Side-chain changes in a minibinder against a Thermosulfurimonas methyltransferase

Target methyltransferase sequence: MAHVFNPRDKHKLDSPERKRRLPAEAILKEFGLRKGDWFLDIGCGTGYFTLPAGRLVGPSGKVYAVDISRELLNELKSRAEKSGLTNIECIKSHTYEIPLPSGLAEKALLAFVLHEVEERAKFLSEIRRLLKPGGQLFVLEWQKKKTDMGPPVEERLSEDEVIRVLNRVGFEILRSSSLSDWFWLLIAQKTS

Starting 64-residue minibinder: MFEREFAALLAWVIERRERARERGPRARRRAKRIIRRRLREFHDRYPEHEFDYFMLLQNIRGLR

Predicted complex (target, then binder):
Amino acid sequence: MAHVFNPRDKHKLDSPERKRRLPAEAILKEFGLRKGDWFLDIGCGTGYFTLPAGRLVGPSGKVYAVDISRELLNELKSRAEKSGLTNIECIKSHTYEIPLPSGLAEKALLAFVLHEVEERAKFLSEIRRLLKPGGQLFVLEWQKKKTDMGPPVEERLSEDEVIRVLNRVGFEILRSSSLSDWFWLLIAQKTS
Amino acid sequence: MFEREFAALLAWVIERRERARERGPRARRRAKRIIRRRLREFHDRYPEHEFDYFMLLQNIRGLR
């Protein structure tokens, strides 16, 4: 019977890849995503968070995968089909205008998106519009310190500056914490 | 090895992105297309590295 841990594989456990690893399902559960939720994955790419979110919210829930790139959304759609997921809808958007109705979703995610946005208050106001009253926004971003990879430190965002913008546009902060040496997370709630 | 190839690819992505920023919107669109193609080829070689692929894509997202 094979060992759970092989001494020959010890150096793999310390690799830079493992330090960067970010298990999507675990993160979504950490944020509090629930079965039955309507969820927005904003800046979804090819679905790293979208696909696990589809499984977590289940057939009673819904995931809207939002991106400005049709090419990335086409790849995501193909991946969803191969995974048998039918509760995912791909939405092509503009940066500050998402073609979805107000008050649509219980929860939304910005994973490594906000640091790329120039007019952050405008962007966050559009996301706020899409959330139901009491809806929650999950933000996942780089620690504002030097790391082995990722955007230049000067392009990164601190928790404090994101909190200030979120408060200004109408969110209350429920939680702000370090996720790892590389990332921080926060959970914000839409104020009425 | 994956780590060395990843580091070289990331450096290339950053350099190409910065050059395109200096040249304007048409150059940015072309650079994004070229980068996405190369990232997809890299992911095809290393399909188990889903997070790294996602992260590289997020570095070229033009939400601004």

The site combines an aromatic patch (target Tyr48, Phe49, Phe112, Trp142 and Phe183), loops carrying Gly43 and Met149, and charged residues such as Arg20, Asp67, Glu75 and Glu155. The binder starts with its third helix along this surface, while its first helix reaches target Arg20, Met149 and Glu155.

All structures and binding effects here are computed, and none is measured. Each step mutates the best design so far, called the template, and is compared with it.

1. Glu50→Met gives a decline in predicted affinity. In the template, this glutamate at the start of binder helix 3 rests against target Tyr48 and forms a salt bridge with target Arg79. Methionine keeps a long side chain but has no charge, so the lost pairing is a plausible cost, although the variant cannot be placed reliably on the target. The starting design stays.

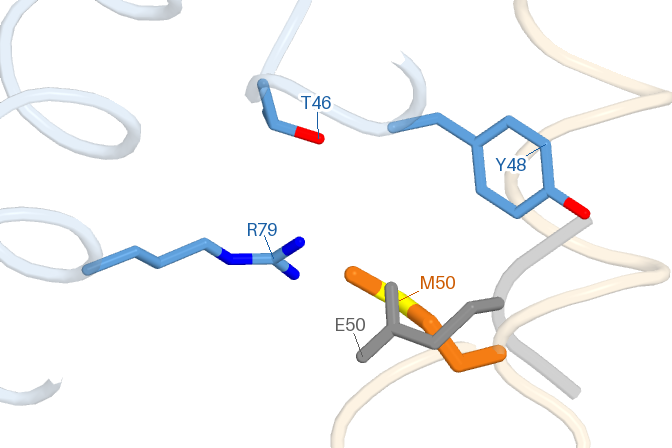
Binder Glu50→Met laid onto the template's pose, with the old side chain gray, the new one orange, and target Thr46, Tyr48 and Arg79 blue. Here and below, any dashes link polar atoms that lie close in one sampled model; the description keeps to bonds found in a majority of the models.

2. Within the binder, Arg36→Glu, Leu57→Met and Asn59→Asp together increase predicted affinity. On helix 2, position 36 gives up a hydrogen bond to target Ser69 and now sits near the like-charged target Glu71. On helix 3, position 57 moves its packing from target Leu72 to Thr46, while position 59 still only grazes target Gly150 and Pro151. The binder shifts, its Arg61 replaces its Arg17 as a partner for target Glu116, and its Arg17 and Glu18 both lose their interactions with target Glu155. With such mixed changes, no single mutation can take the credit. All three enter the template.

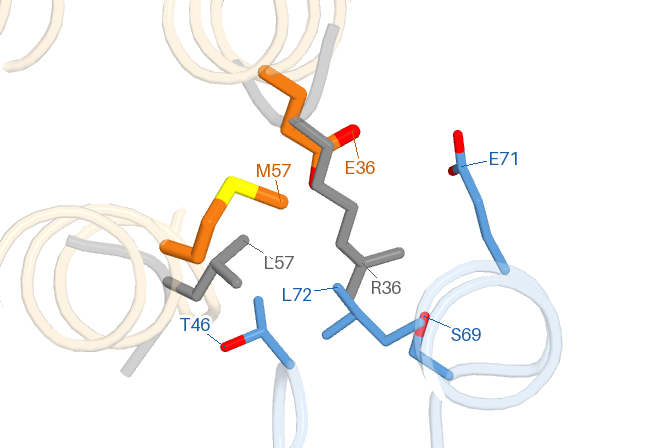
Binder Leu57→Met and Arg36→Glu with target Thr46, Ser69, Glu71 and Leu72.

3. Glu50→Tyr, Asp52→Tyr and Leu56→Gln are predicted to make a far poorer binder than the template. They remove the acids that pair with target Arg79 and Arg20, and put a polar amide where leucine lies against target Met149. Any of these could hurt, and no dependable structure emerges to separate them. The set is dropped.

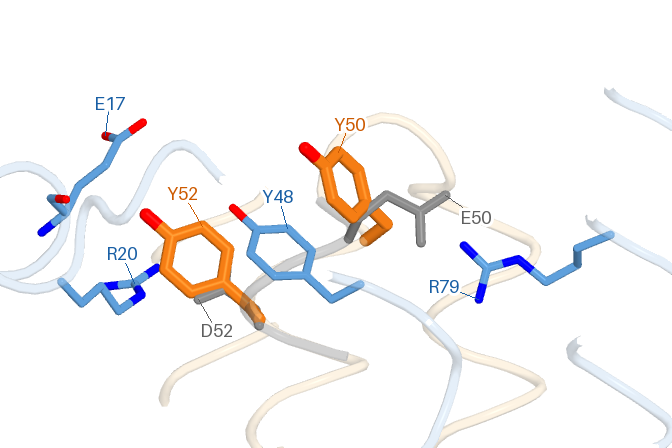
Binder Glu50→Tyr and Asp52→Tyr laid onto the template's pose, with target Glu17, Arg20, Tyr48 and Arg79.

4. For modelled binding, Glu3→Ser, Phe6→Leu and Glu50→Ala are harmful. Binder Ser3 loses the salt bridge to target Arg20, and binder Leu6 only brushes that arginine, where phenylalanine covers both it and target Met149. Binder Ala50 hardly reaches target Tyr48 and cannot pair with Arg79. The binder shifts and finds other contacts, including a salt bridge from its Arg21 to target Glu155, but these apparently do not compensate. The template is unchanged.

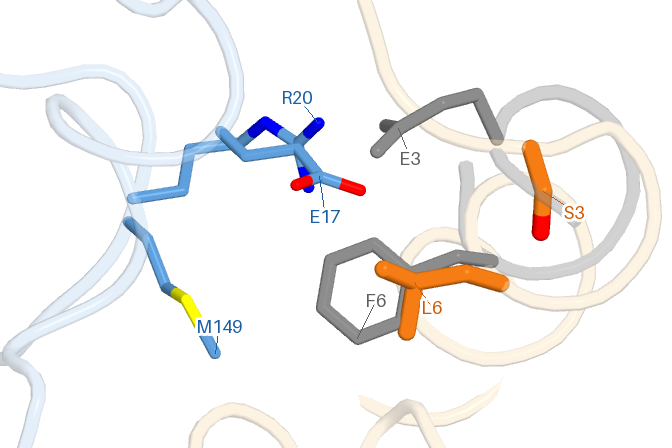
Binder Glu3→Ser and Phe6→Leu with target Glu17, Arg20 and Met149.

5. The calculation places Glu50→Trp far below the template. The charge facing target Arg79 is gone again, and a large ring must now fit beside target Tyr48. That bulk may explain why tryptophan fares worse than methionine, though its placement is uncertain. Glutamate stays.

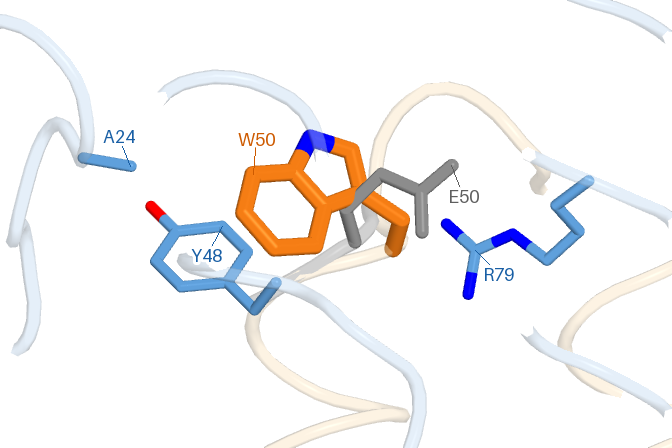
Binder Glu50→Trp laid onto the template's pose, with target Ala24, Tyr48 and Arg79.

6. Glu3→Arg, Arg40→His and Met57→Leu bring a steep decline in predicted affinity and are discarded. In the template, binder Glu3 pairs with target Arg20, binder Arg40 with target Glu71 and Glu75, and binder Met57 touches target Thr46. The variant has no trustworthy structure, but reversing one charge and largely removing another could undo those pairings. The return to leucine cannot be judged separately.

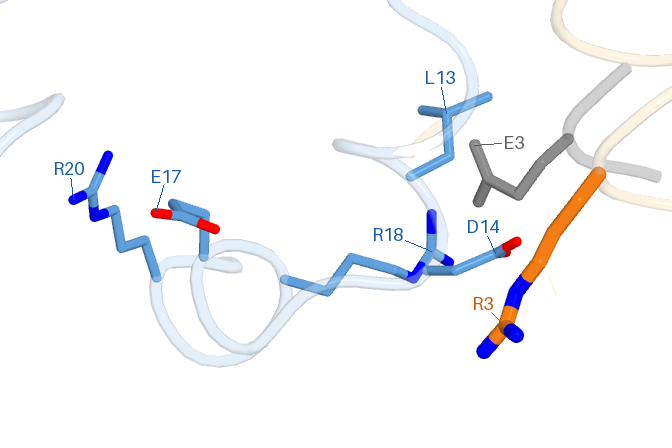
Binder Glu3→Arg with target Leu13, Asp14, Glu17, Arg18 and Arg20.

7. Within the binder, Phe51→Val sharply decreases predicted affinity. This helix 3 ring nestles among target Arg20, Leu22, Tyr48, Phe112 and Phe183. Valine is hydrophobic but probably too short to span that pocket, and its branched shape suits a helix less well. No clear binding arrangement is found, and phenylalanine stays.

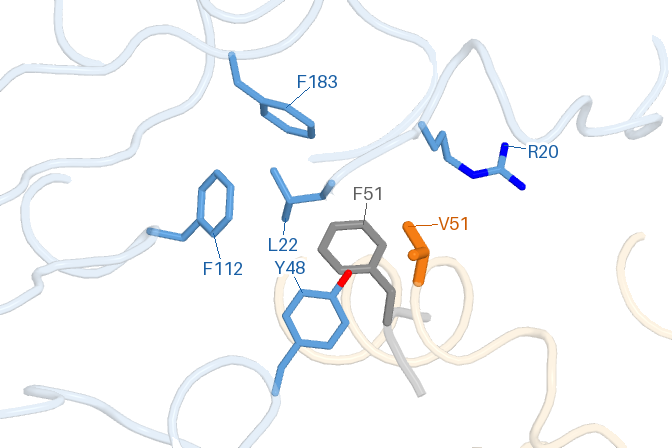
Binder Phe51→Val with target Arg20, Leu22, Tyr48, Phe112 and Phe183.

8. Glu50→Lys is expected to give a much poorer binder than the template. Lysine could still lay its hydrocarbon stem against target Tyr48, but it brings a positive charge toward target Arg79. Repulsion is a reasonable inference, though the new contacts are unresolved. The mutation is not kept.

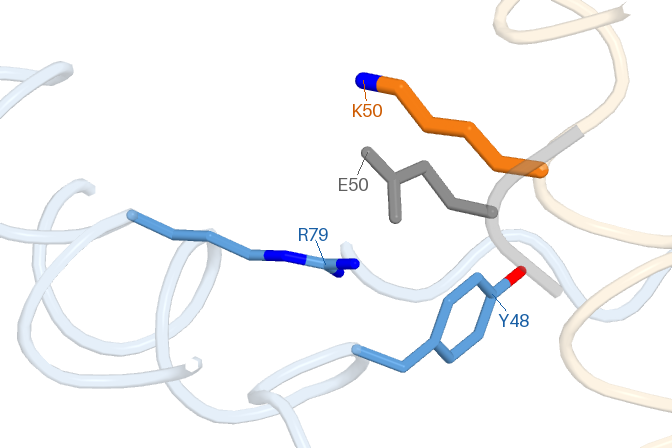
Binder Glu50→Lys with target Tyr48 and Arg79.

9. For predicted binding, Met55→Val is very harmful. The flexible methionine extends from helix 3 to target Phe112, Trp142 and Met149. Valine probably cannot reach as far into this hydrophobic group, and the variant does not settle convincingly on the target. Methionine stays.

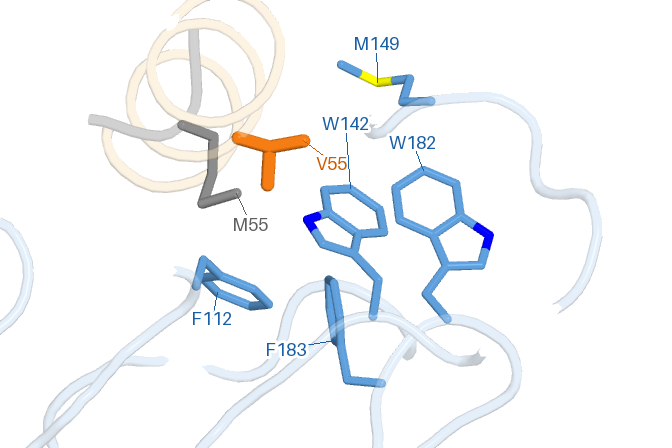
Binder Met55→Val with target Phe112, Trp142, Met149, Trp182 and Phe183.

10. Modelling places His43→Phe above the template. Neither side chain at this helix 2 position makes a lasting target contact, and the only change noted elsewhere is that binder Glu3 stops leaning on target Glu17. The contacts do not explain the gain, though better packing within the binder is one possibility. Phe43 joins the template.

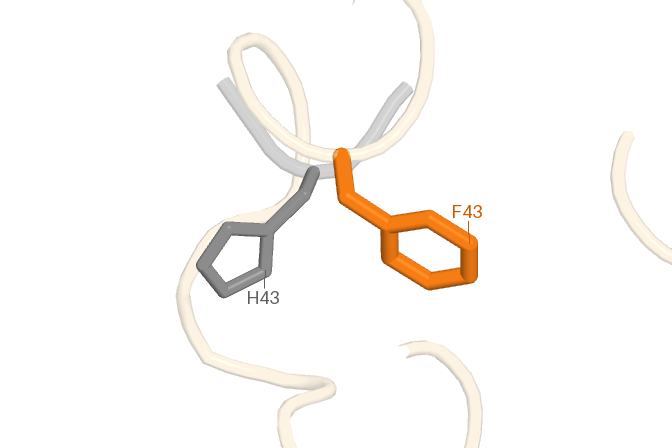
Binder His43→Phe, with no target residue close enough to be drawn.

11. Phe51→Ser produces a large drop in predicted affinity and is rejected. A small hydroxyl-bearing side chain offers little to target Leu22, Tyr48, Phe112 and Phe183, which surround the template's ring. The variant's position is uncertain, but the result fits a pocket that needs filling.

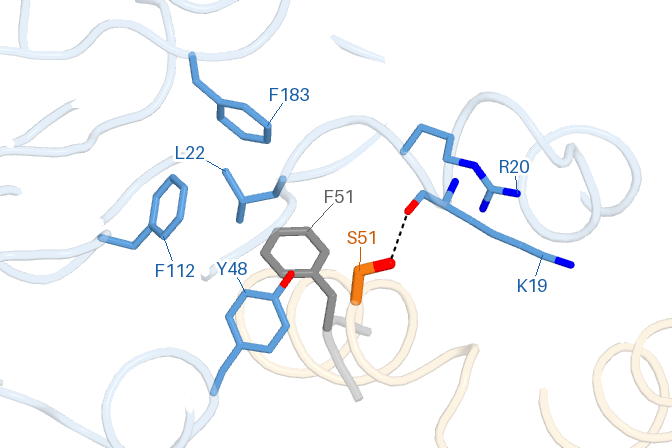
Binder Phe51→Ser with target Lys19, Arg20, Leu22, Tyr48, Phe112 and Phe183.

12. Within the binder, Arg21→Tyr decreases computed affinity. This helix 1 arginine has no persistent target contact in the current template, and tyrosine only skims target Glu155, so direct contacts explain little. Arginine does pair with that glutamate in the starting design, which suggests that a looser attraction may be lost. Arginine is retained.

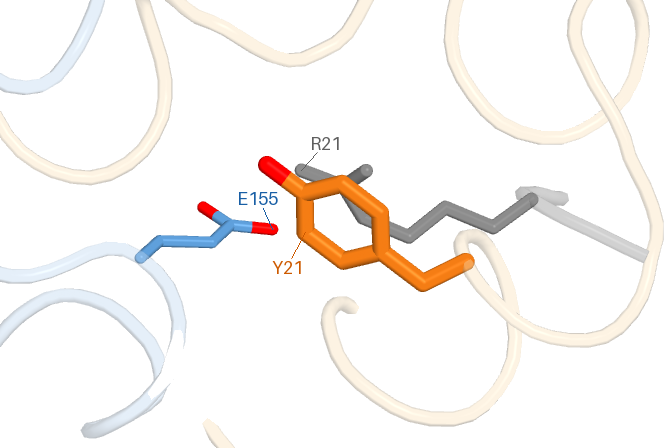
Binder Arg21→Tyr with target Glu155.

13. Gln58→Met is predicted to make a weaker binder than the template. From helix 3, glutamine hydrogen-bonds to the backbone of target Gly43 and Ala111. Methionine is similar in length but lacks the amide, and it only lightly touches these residues and their neighbors. The binder shifts, gaining some packing elsewhere while its Glu3 and Phe6 lose hold of target Arg20. The amide seems to help fix the binder's position, and glutamine stays.

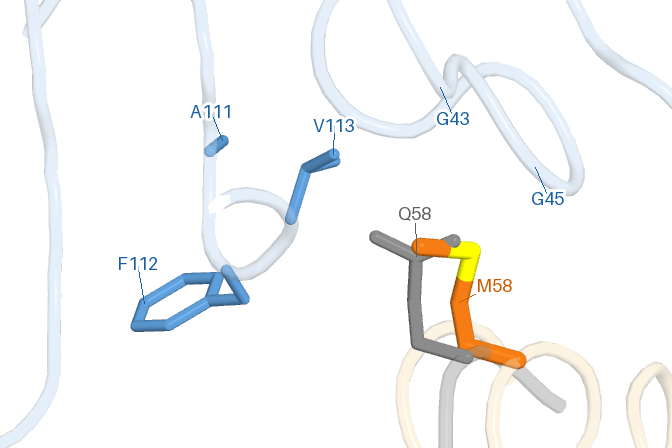
Binder Gln58→Met with target Gly43, Gly45, Ala111, Phe112 and Val113.

14. For modelled binding, Phe51→Glu, Asp52→Val and Gln58→Leu are severely harmful. They put a charge in place of the pocket-filling ring, remove an acid paired with target Arg20, and delete the amide that bonds to the target backbone. No credible complex is predicted, and the loss cannot be divided among them. None is carried forward.

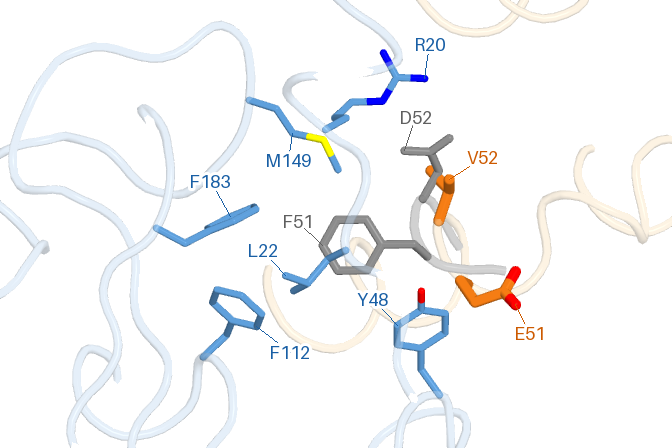
Binder Phe51→Glu and Asp52→Val laid onto the template's pose, with target Arg20, Leu22, Tyr48, Phe112, Met149 and Phe183.

15. The prediction puts Glu3→Arg, Arg4→Ile and Arg40→Phe far below the template, which stands. Binder Arg4 has no regular target partner, whereas binder Glu3 pairs with target Arg20 and binder Arg40 with target Glu75. Broken charge pairs are the likely suspects, though the new geometry is unknown. As in step 6, positions 3 and 40 change together, so neither is isolated.

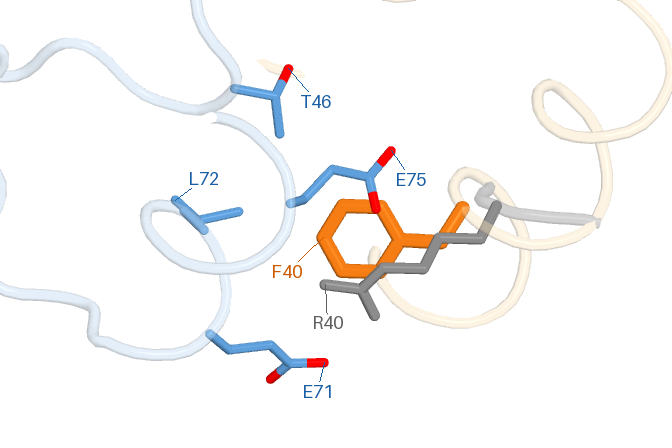
Binder Arg40→Phe with target Thr46, Glu71, Leu72 and Glu75.

16. Glu50→Asn, Phe51→Leu and Asp52→Tyr cause a large decline in expected affinity. The start of helix 3 loses the glutamate lying against target Tyr48, the ring in the hydrophobic pocket, and a salt bridge to target Arg20. Without a reliable structure or a separate trial, leucine's own effect remains open. The set is dropped.

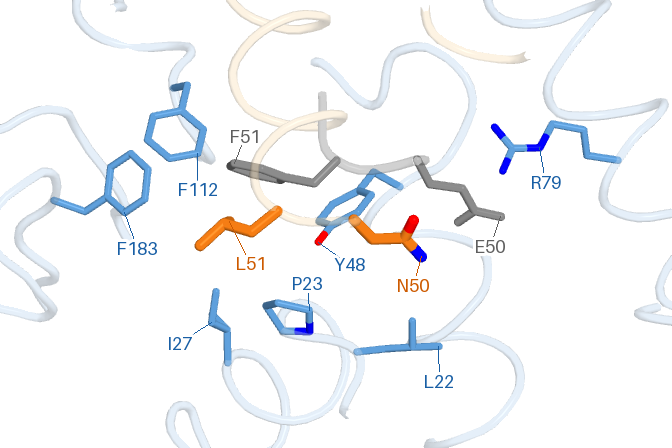
Binder Phe51→Leu and Glu50→Asn with target residues including Leu22, Tyr48, Arg79, Phe112 and Phe183.

17. Within the binder, Phe51→Ile lowers predicted affinity. Isoleucine still meets target Leu22 and Tyr48 but no longer reaches Arg20, Phe112 or Phe183. Binder Met55 picks up target Phe183 while losing Met149, and binder Glu3 and Phe6 lose contacts with target Arg20. Partial filling of the pocket may explain why the penalty is smaller than for valine or serine. Phenylalanine stays.

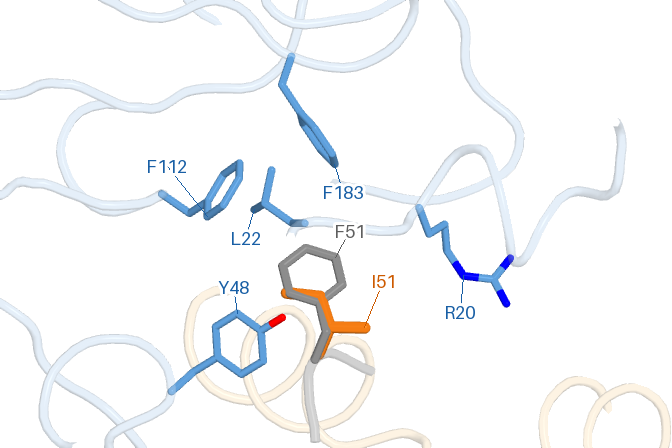
Binder Phe51→Ile with target Arg20, Leu22, Tyr48, Phe112 and Phe183.

18. Asp52→Glu is predicted to make a better binder than the template. Both acids lie against target Arg20 and form a salt bridge with it, so the contact changes appear elsewhere. Binder Leu10 gains packing with target Met149, binder Asp59 with target Gly150, and binder Arg21 pairs with target Glu155, while binder Arg61 loses its bridge to target Glu116. The extra methylene may let the pairing with Arg20 hold while neighboring parts settle. Glu52 is kept.

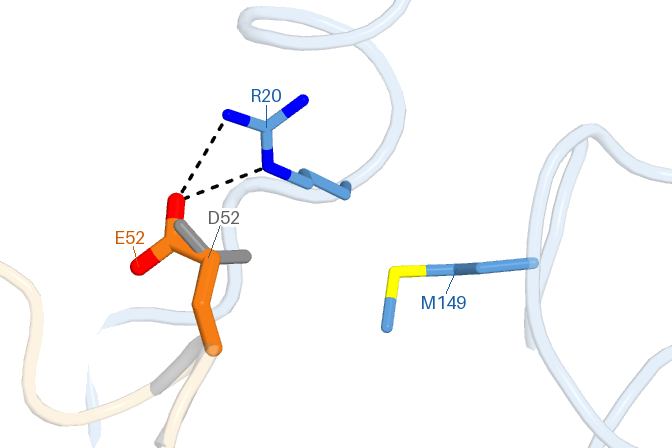
Binder Asp52→Glu with target Arg20 and Met149.

The best design overall carries Arg36→Glu, His43→Phe, Asp52→Glu, Leu57→Met and Asn59→Asp. It is predicted to bind far better than the starting design, and its interface is modelled with confidence.

Final sequence: MFEREFAALLAWVIERRERARERGPRARRRAKRIIERRLREFFDRYPEHEFEYFMLMQDIRGLR

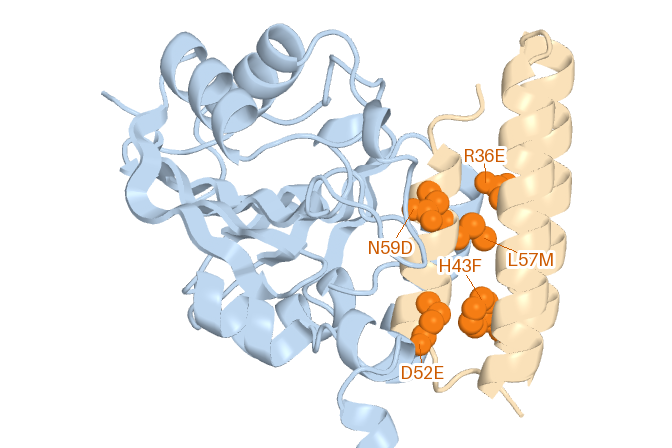
The whole final complex, with the target pale blue, the binder pale orange, and side chains that differ from the start as orange spheres.

For this target, the predictions favor an interface carried by binder helix 3. They prefer a large aromatic ring at position 51 for the pocket around target Leu22, Tyr48 and Phe183, a long hydrophobic side chain at 55 for target Phe112, Trp142 and Met149, and a glutamine at 58 for the backbone of target Gly43 and Ala111. Binder Tyr53, Phe54 and Arg61 also line the interface, but are never varied.

Around that core, the predictions favor glutamate at binder positions 50 and 52. Glu50 beats every replacement tried, although its salt bridge to target Arg79 is absent from the final model. Phenylalanine at 43 helps without a steady target contact. Support for binder Glu3 and Phe6 beside target Arg20, binder Arg40 beside target Glu71 and Glu75, and binder Glu36, Met57 and Asp59 comes only from combined mutations.

The changes to avoid in the binder, by these predictions, are smaller side chains at 51 or 55, loss of the amide at 58, a bulky aromatic or positive residue at 50, tyrosine in place of Arg21, and combinations that strip away the acids facing target Arg20.